The starting design was a 93-residue minibinder that lay with its second and third helices against P2-like prophage tail protein X from Hyphomicrobiales. All structures and binding effects described here are computed estimates rather than measurements.

Target: MTSIVETVTVEGEYLTVSLIVWRRFRRPMPGLVEAIHDINPGLAGLGAWLPVGTTFDMPIPTPREPVILDPVRLW

Starting design: SDYDEVDEDEVEEAIKAAKKEAKKLKKKVKKKGKKKLVKAVEELLDALDDFEDWHKEQVKKAKKKGKKKKFSRSVVDFARQMLSEHKEGIKAQ

Predicted complex (target, then binder):
């Protein structure tokens, strides 16, 4: 799945990565929490409740124009 | 495979189990007099209530089509993850 990356800033106390994901999408996004940690090394070291002001990158699943970005479709 | 899919009842049970554990956690932190931690667990419970509503809507949509909804096991894992992260946050206090 091709993704766009969105930068997120933690603006409230007692927010976890999964709660931020829930609030953004209003549905379960199980692979996304792991993907966030994969592209933000050190994020887990800040604690489960992220400090206010923490920034991290969130890969946003998007079903856009896969022909350009998907080599399998280029044959 | 069957390992990667769960039925509607399994998702329902996982969300309810997470809510039950979150309510126990709320009581535990309330006994310690930690108001901000109580509010943090209430935010988890609100999100789990929303998750439960999302699940009911998925089941309702499938039922209108004469079908039962199949879910990825990772939906169950997400409910457990929400709870686990809050538990870890509280342990760090």

Residues belong to the binder unless marked as the target's. F51, F78 and M82 covered a hydrophobic patch around target W22 and P28, while L37, H86, I90 and Q93 gathered around target W49. E43 formed a salt bridge with target R23, and E85 hydrogen-bonded to target T16 and S18. Each design was made from, and compared with, the best one so far, called the working design.

## Design 1

The L37Q+D50E variant was predicted to bind more tightly than the starting design. In helix 2, Q37 rested against target W49 as leucine had. The longer E50 kept the aspartate's contact with target W22 and added a hydrogen bond to it and a salt bridge with target R26. That reach probably helped, although neither replacement was tested alone. Both were carried forward.

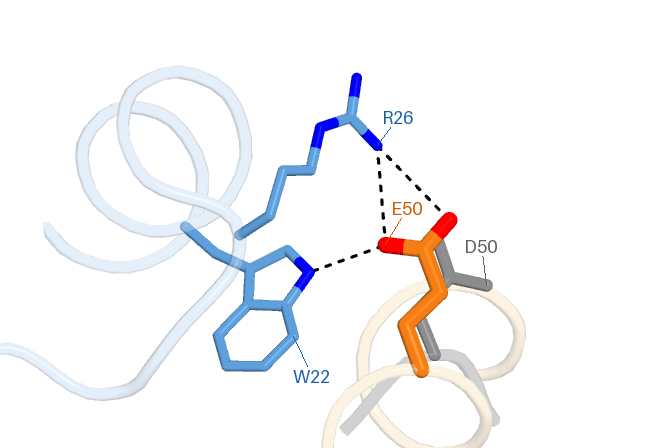
D50E beside target W22 and R26, with the old side chain gray, the new one orange and target residues blue. In every panel, a dashed line is a polar contact in that particular model; the text goes by what most predictions agree on, which may be fewer bonds.

## Design 2

Introducing Q37R+F51L+F78L brought a decline in predicted binding. R37 let go of target W49, L51 lost target P28, and L78 traded target V21 for W22. The smaller leucines may have filled the hydrophobic patch less well than the aromatic rings.

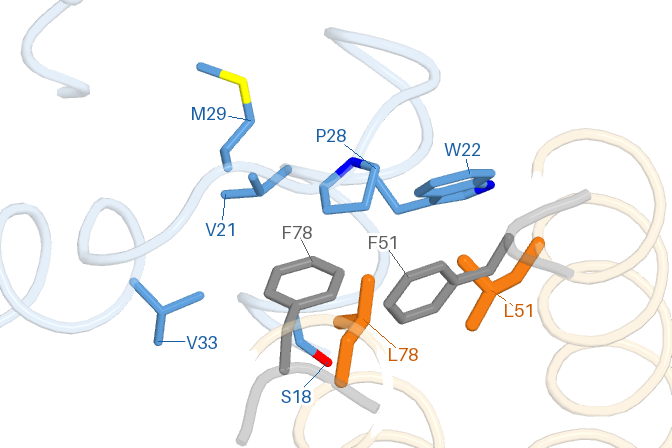
F78L and F51L near target V21, W22 and P28.

## Design 3

Carrying E85M, the binder formed a modelled interaction about as strong as that of the working design. Methionine gave up this helix 3 position's hydrogen bonds but lay against target T16, V17, S18 and V33, so nonpolar contact apparently compensated. E85 was retained.

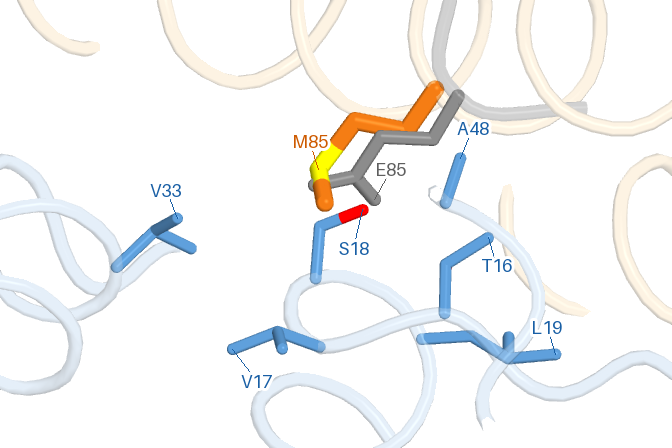
E85M among target T16, V17, S18 and V33.

## Design 4

For E43R+Q81I+I90M, predicted affinity was lower. The charge reversal at position 43 exchanged the salt bridge with target R23 for a hydrogen bond to the backbone of target E13. I81 lost target V33, while M90 stayed on target W49. Either loss could have contributed.

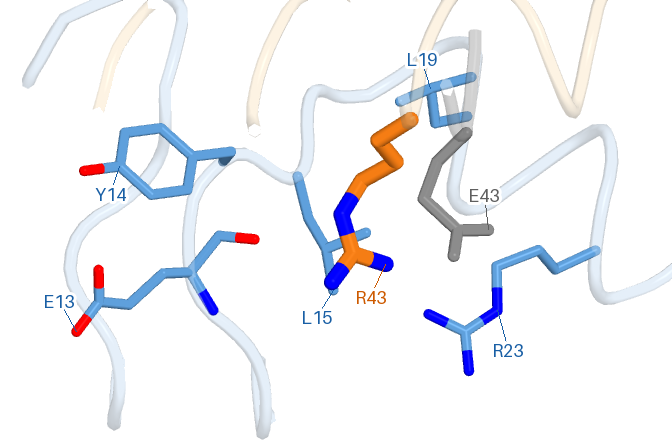
E43R with target E13 and R23.

## Design 5

The E85T variant was expected to bind far less tightly than the working design. Threonine still touched target T16 but lost the hydrogen bonds to it and to target S18. It was probably too short either to bond like glutamate or to pack like methionine.

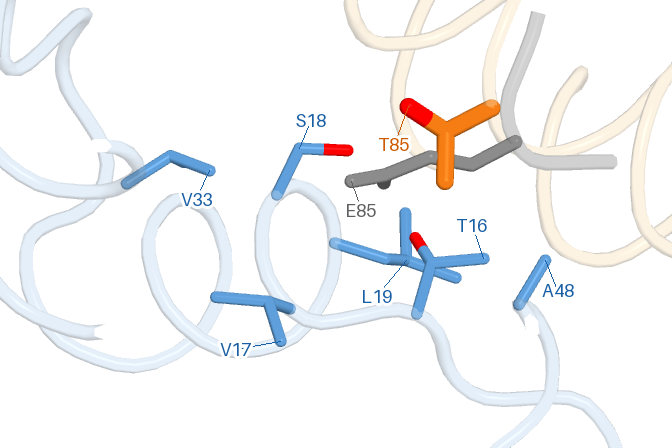
E85T near target T16 and S18.

## Design 6

Introducing S74A produced no clear shift in predicted binding. Alanine sat against target P30 just as serine had, suggesting that this helix 3 contact did not need the hydroxyl. S74 was retained.

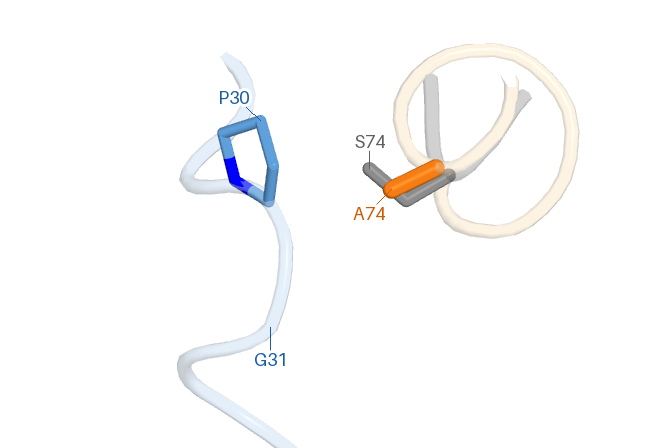
S74A next to target P30 and G31.

## Design 7

With F78E+E85D+I90P, the modelled interaction was far weaker. E78 put a charge by the hydrophobic patch and lost target V21, and the shorter D85 kept a hydrogen bond to target S18 but not T16. P90 still met target W49, but H86 and Q93 no longer did, perhaps because proline disturbed the end of helix 3.

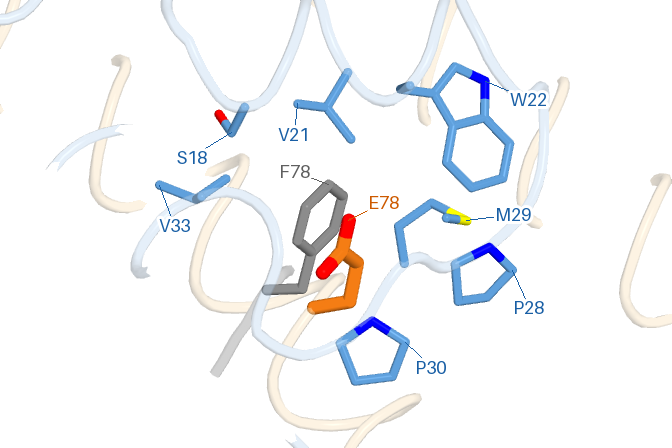
F78E beside target V21, W22 and P28.

## Design 8

Predicted affinity was lower for E88V. Valine settled against target A48, which glutamate had only grazed, so the contacts did not explain the decline. Valine's poor helix propensity was one possible cause.

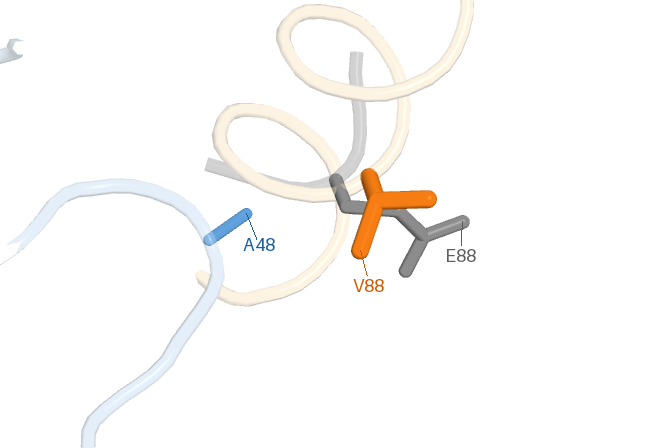
E88V next to target A48.

## Design 9

The E50Y+Q81V+E88V variant was predicted to bind far less tightly. Y50 stayed against target W22 but lost the hydrogen bond and the salt bridge with target R26, and V81 no longer reached target V33. These losses probably added to the cost of V88, which again lay on target A48.

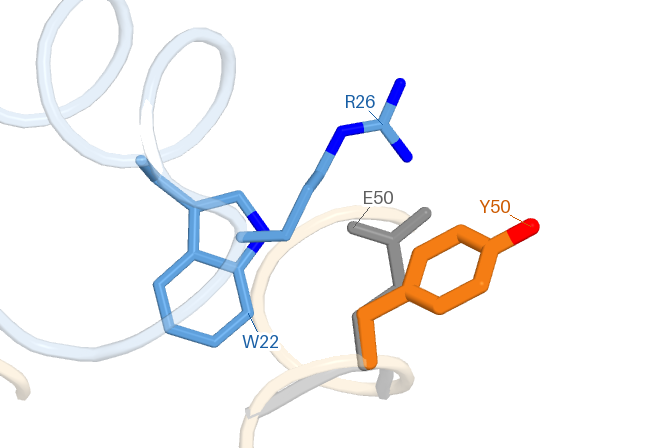
E50Y with target W22 and R26.

## Design 10

Introducing Q81L improved predicted binding. Leucine kept the glutamine's contact with target V33 and also lay against target S18. Its nonpolar tip seemed to suit a spot that the β-branched isoleucine and valine had scarcely reached. L81 joined the working design.

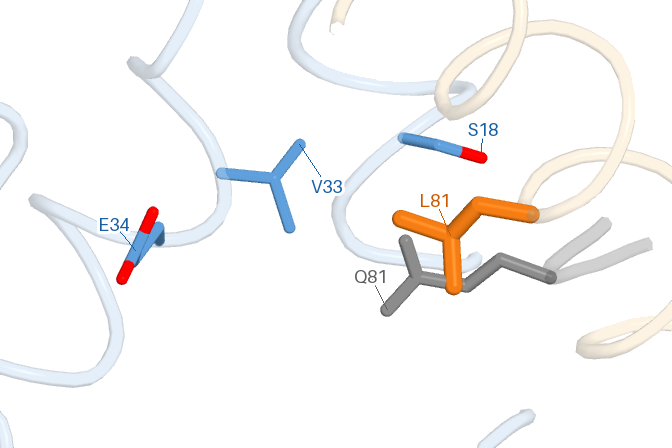
Q81L near target S18, V33 and E34.

## Design 11

Carrying K60R+K67E, the binder roughly matched the working design in modelled binding strength. Neither position 60 in helix 2 nor position 67 in the following loop touched the target steadily, before or after. Both lysines were retained.

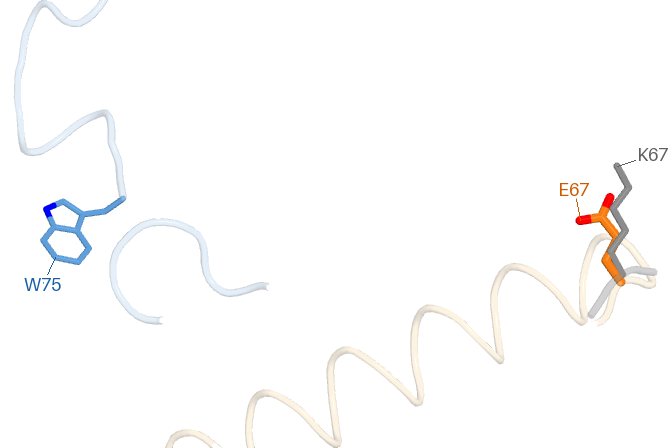
K67E with target W75.

## Design 12

For A40Y, predicted affinity was far lower. The helix 2 alanine had touched target Y14; tyrosine reached both Y14 and W49 of the target, while A47 came away from target W22. Despite the added contact, the large ring may have disturbed the seating of the helix.

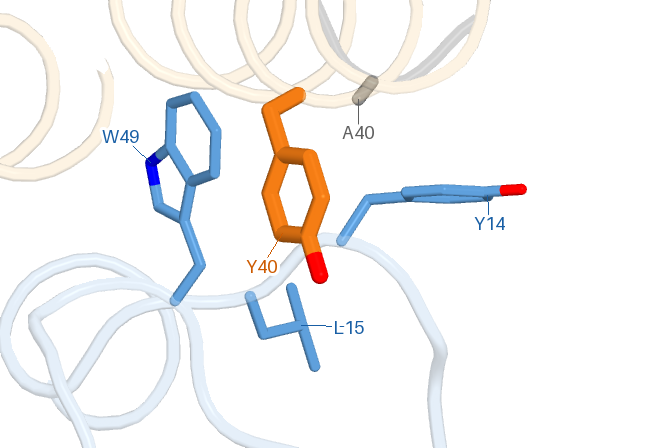
A40Y near target Y14, L15 and W49.

## Design 13

The E85S+H86W variant was expected to bind far less tightly. W86 kept the histidine's contact with target W49 and added hydrogen bonds, including one to the backbone of target Y14. S85 still bonded to target S18, but no longer to its backbone or to target T16. Shortening position 85 was a plausible cause, given E85T, though the bulky tryptophan could also have contributed.

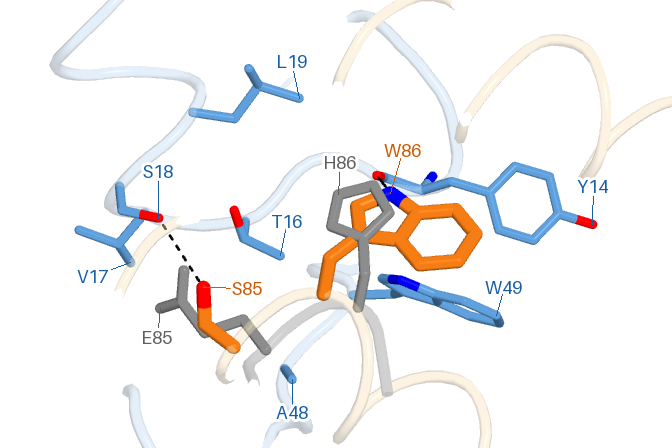
E85S and H86W among target Y14, T16, S18 and W49.

## Design 14

Introducing L81R+M82E+Q93M caused a large decline in predicted binding. R81 lost target S18 and V33, E82 left target W22 to hydrogen-bond with target T16 and S18, and M93 touched target Y14 as well as W49. The binder shifted, breaking the salt bridge between E43 and target R23. Placing charges at two nonpolar contacts was the likely problem.

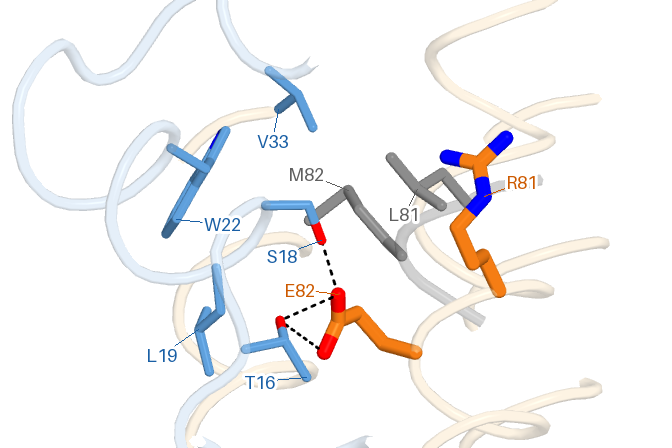
M82E and L81R near target T16, S18, W22 and V33.

## Design 15

With S1D+L81S+G89A, the modelled interaction was far weaker. Position 1 stayed clear of the target, and A89 made firmer contact with target W49 than glycine had. The small, polar S81 lost target V33 and only brushed target S18, which probably contributed to the drop.

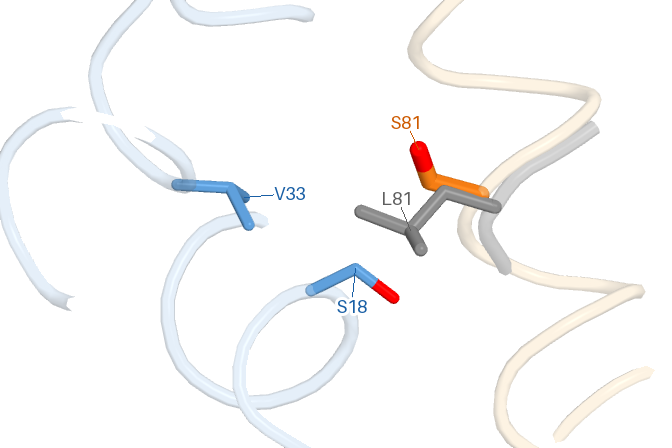
L81S with target S18 and V33.

## Design 16

Predicted affinity was higher for V38A+E43D+V76I. D43 preserved the salt bridge with target R23 using a shorter side chain, while positions 38 and 76 had no steady target contact before or after. The contacts did not explain the gain or single out one replacement. All three were carried forward.

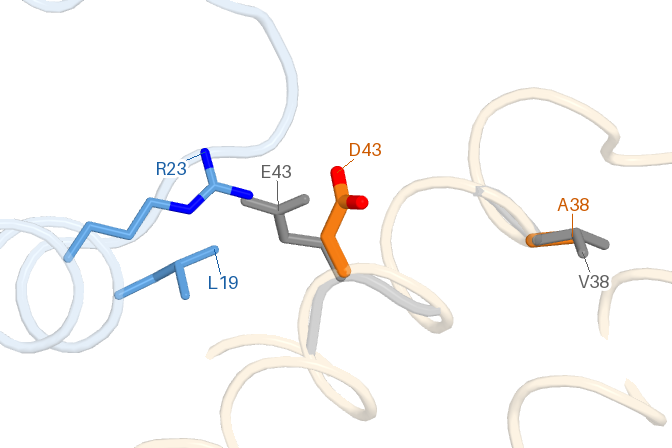
E43D and V38A, with target L19 and R23.

## What the predictions favored

Design 16 was the best overall, combining L37Q, V38A, E43D, D50E, V76I and Q81L. It had a confidently modelled interface and was predicted to bind far better than the starting design.

Final design: SDYDEVDEDEVEEAIKAAKKEAKKLKKKVKKKGKKKQAKAVEDLLDALDEFEDWHKEQVKKAKKKGKKKKFSRSVIDFARLMLSEHKEGIKAQ

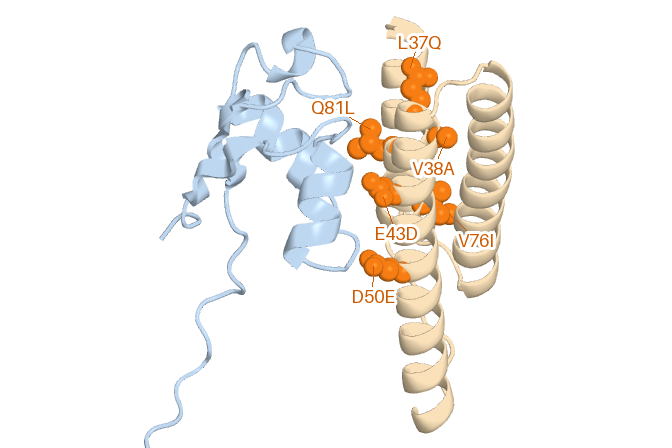
The final complex, with the target pale blue, the binder pale orange and side chains that differ from the start as orange spheres.

The predictions favored a hydrophobic center, with F51, F78 and M82 over the patch around target W22 and P28, and leucine at 81 against target S18 and V33. Acidic side chains suited its rim: aspartate or glutamate at 43 for target R23, and glutamate at 50 for target W22 and R26. Position 85 appeared to need a long side chain, glutamate or methionine, to engage target T16 and S18, and position 40 did better with alanine than tyrosine beside target Y14.

The clearest things to avoid, each tested alone, were tyrosine at 40, threonine at 85 and valine at 88. Combined replacements also argued, less directly, against charges at 78, 81 or 82, smaller side chains at 51, 78 or 81, arginine at 43 and proline at 90.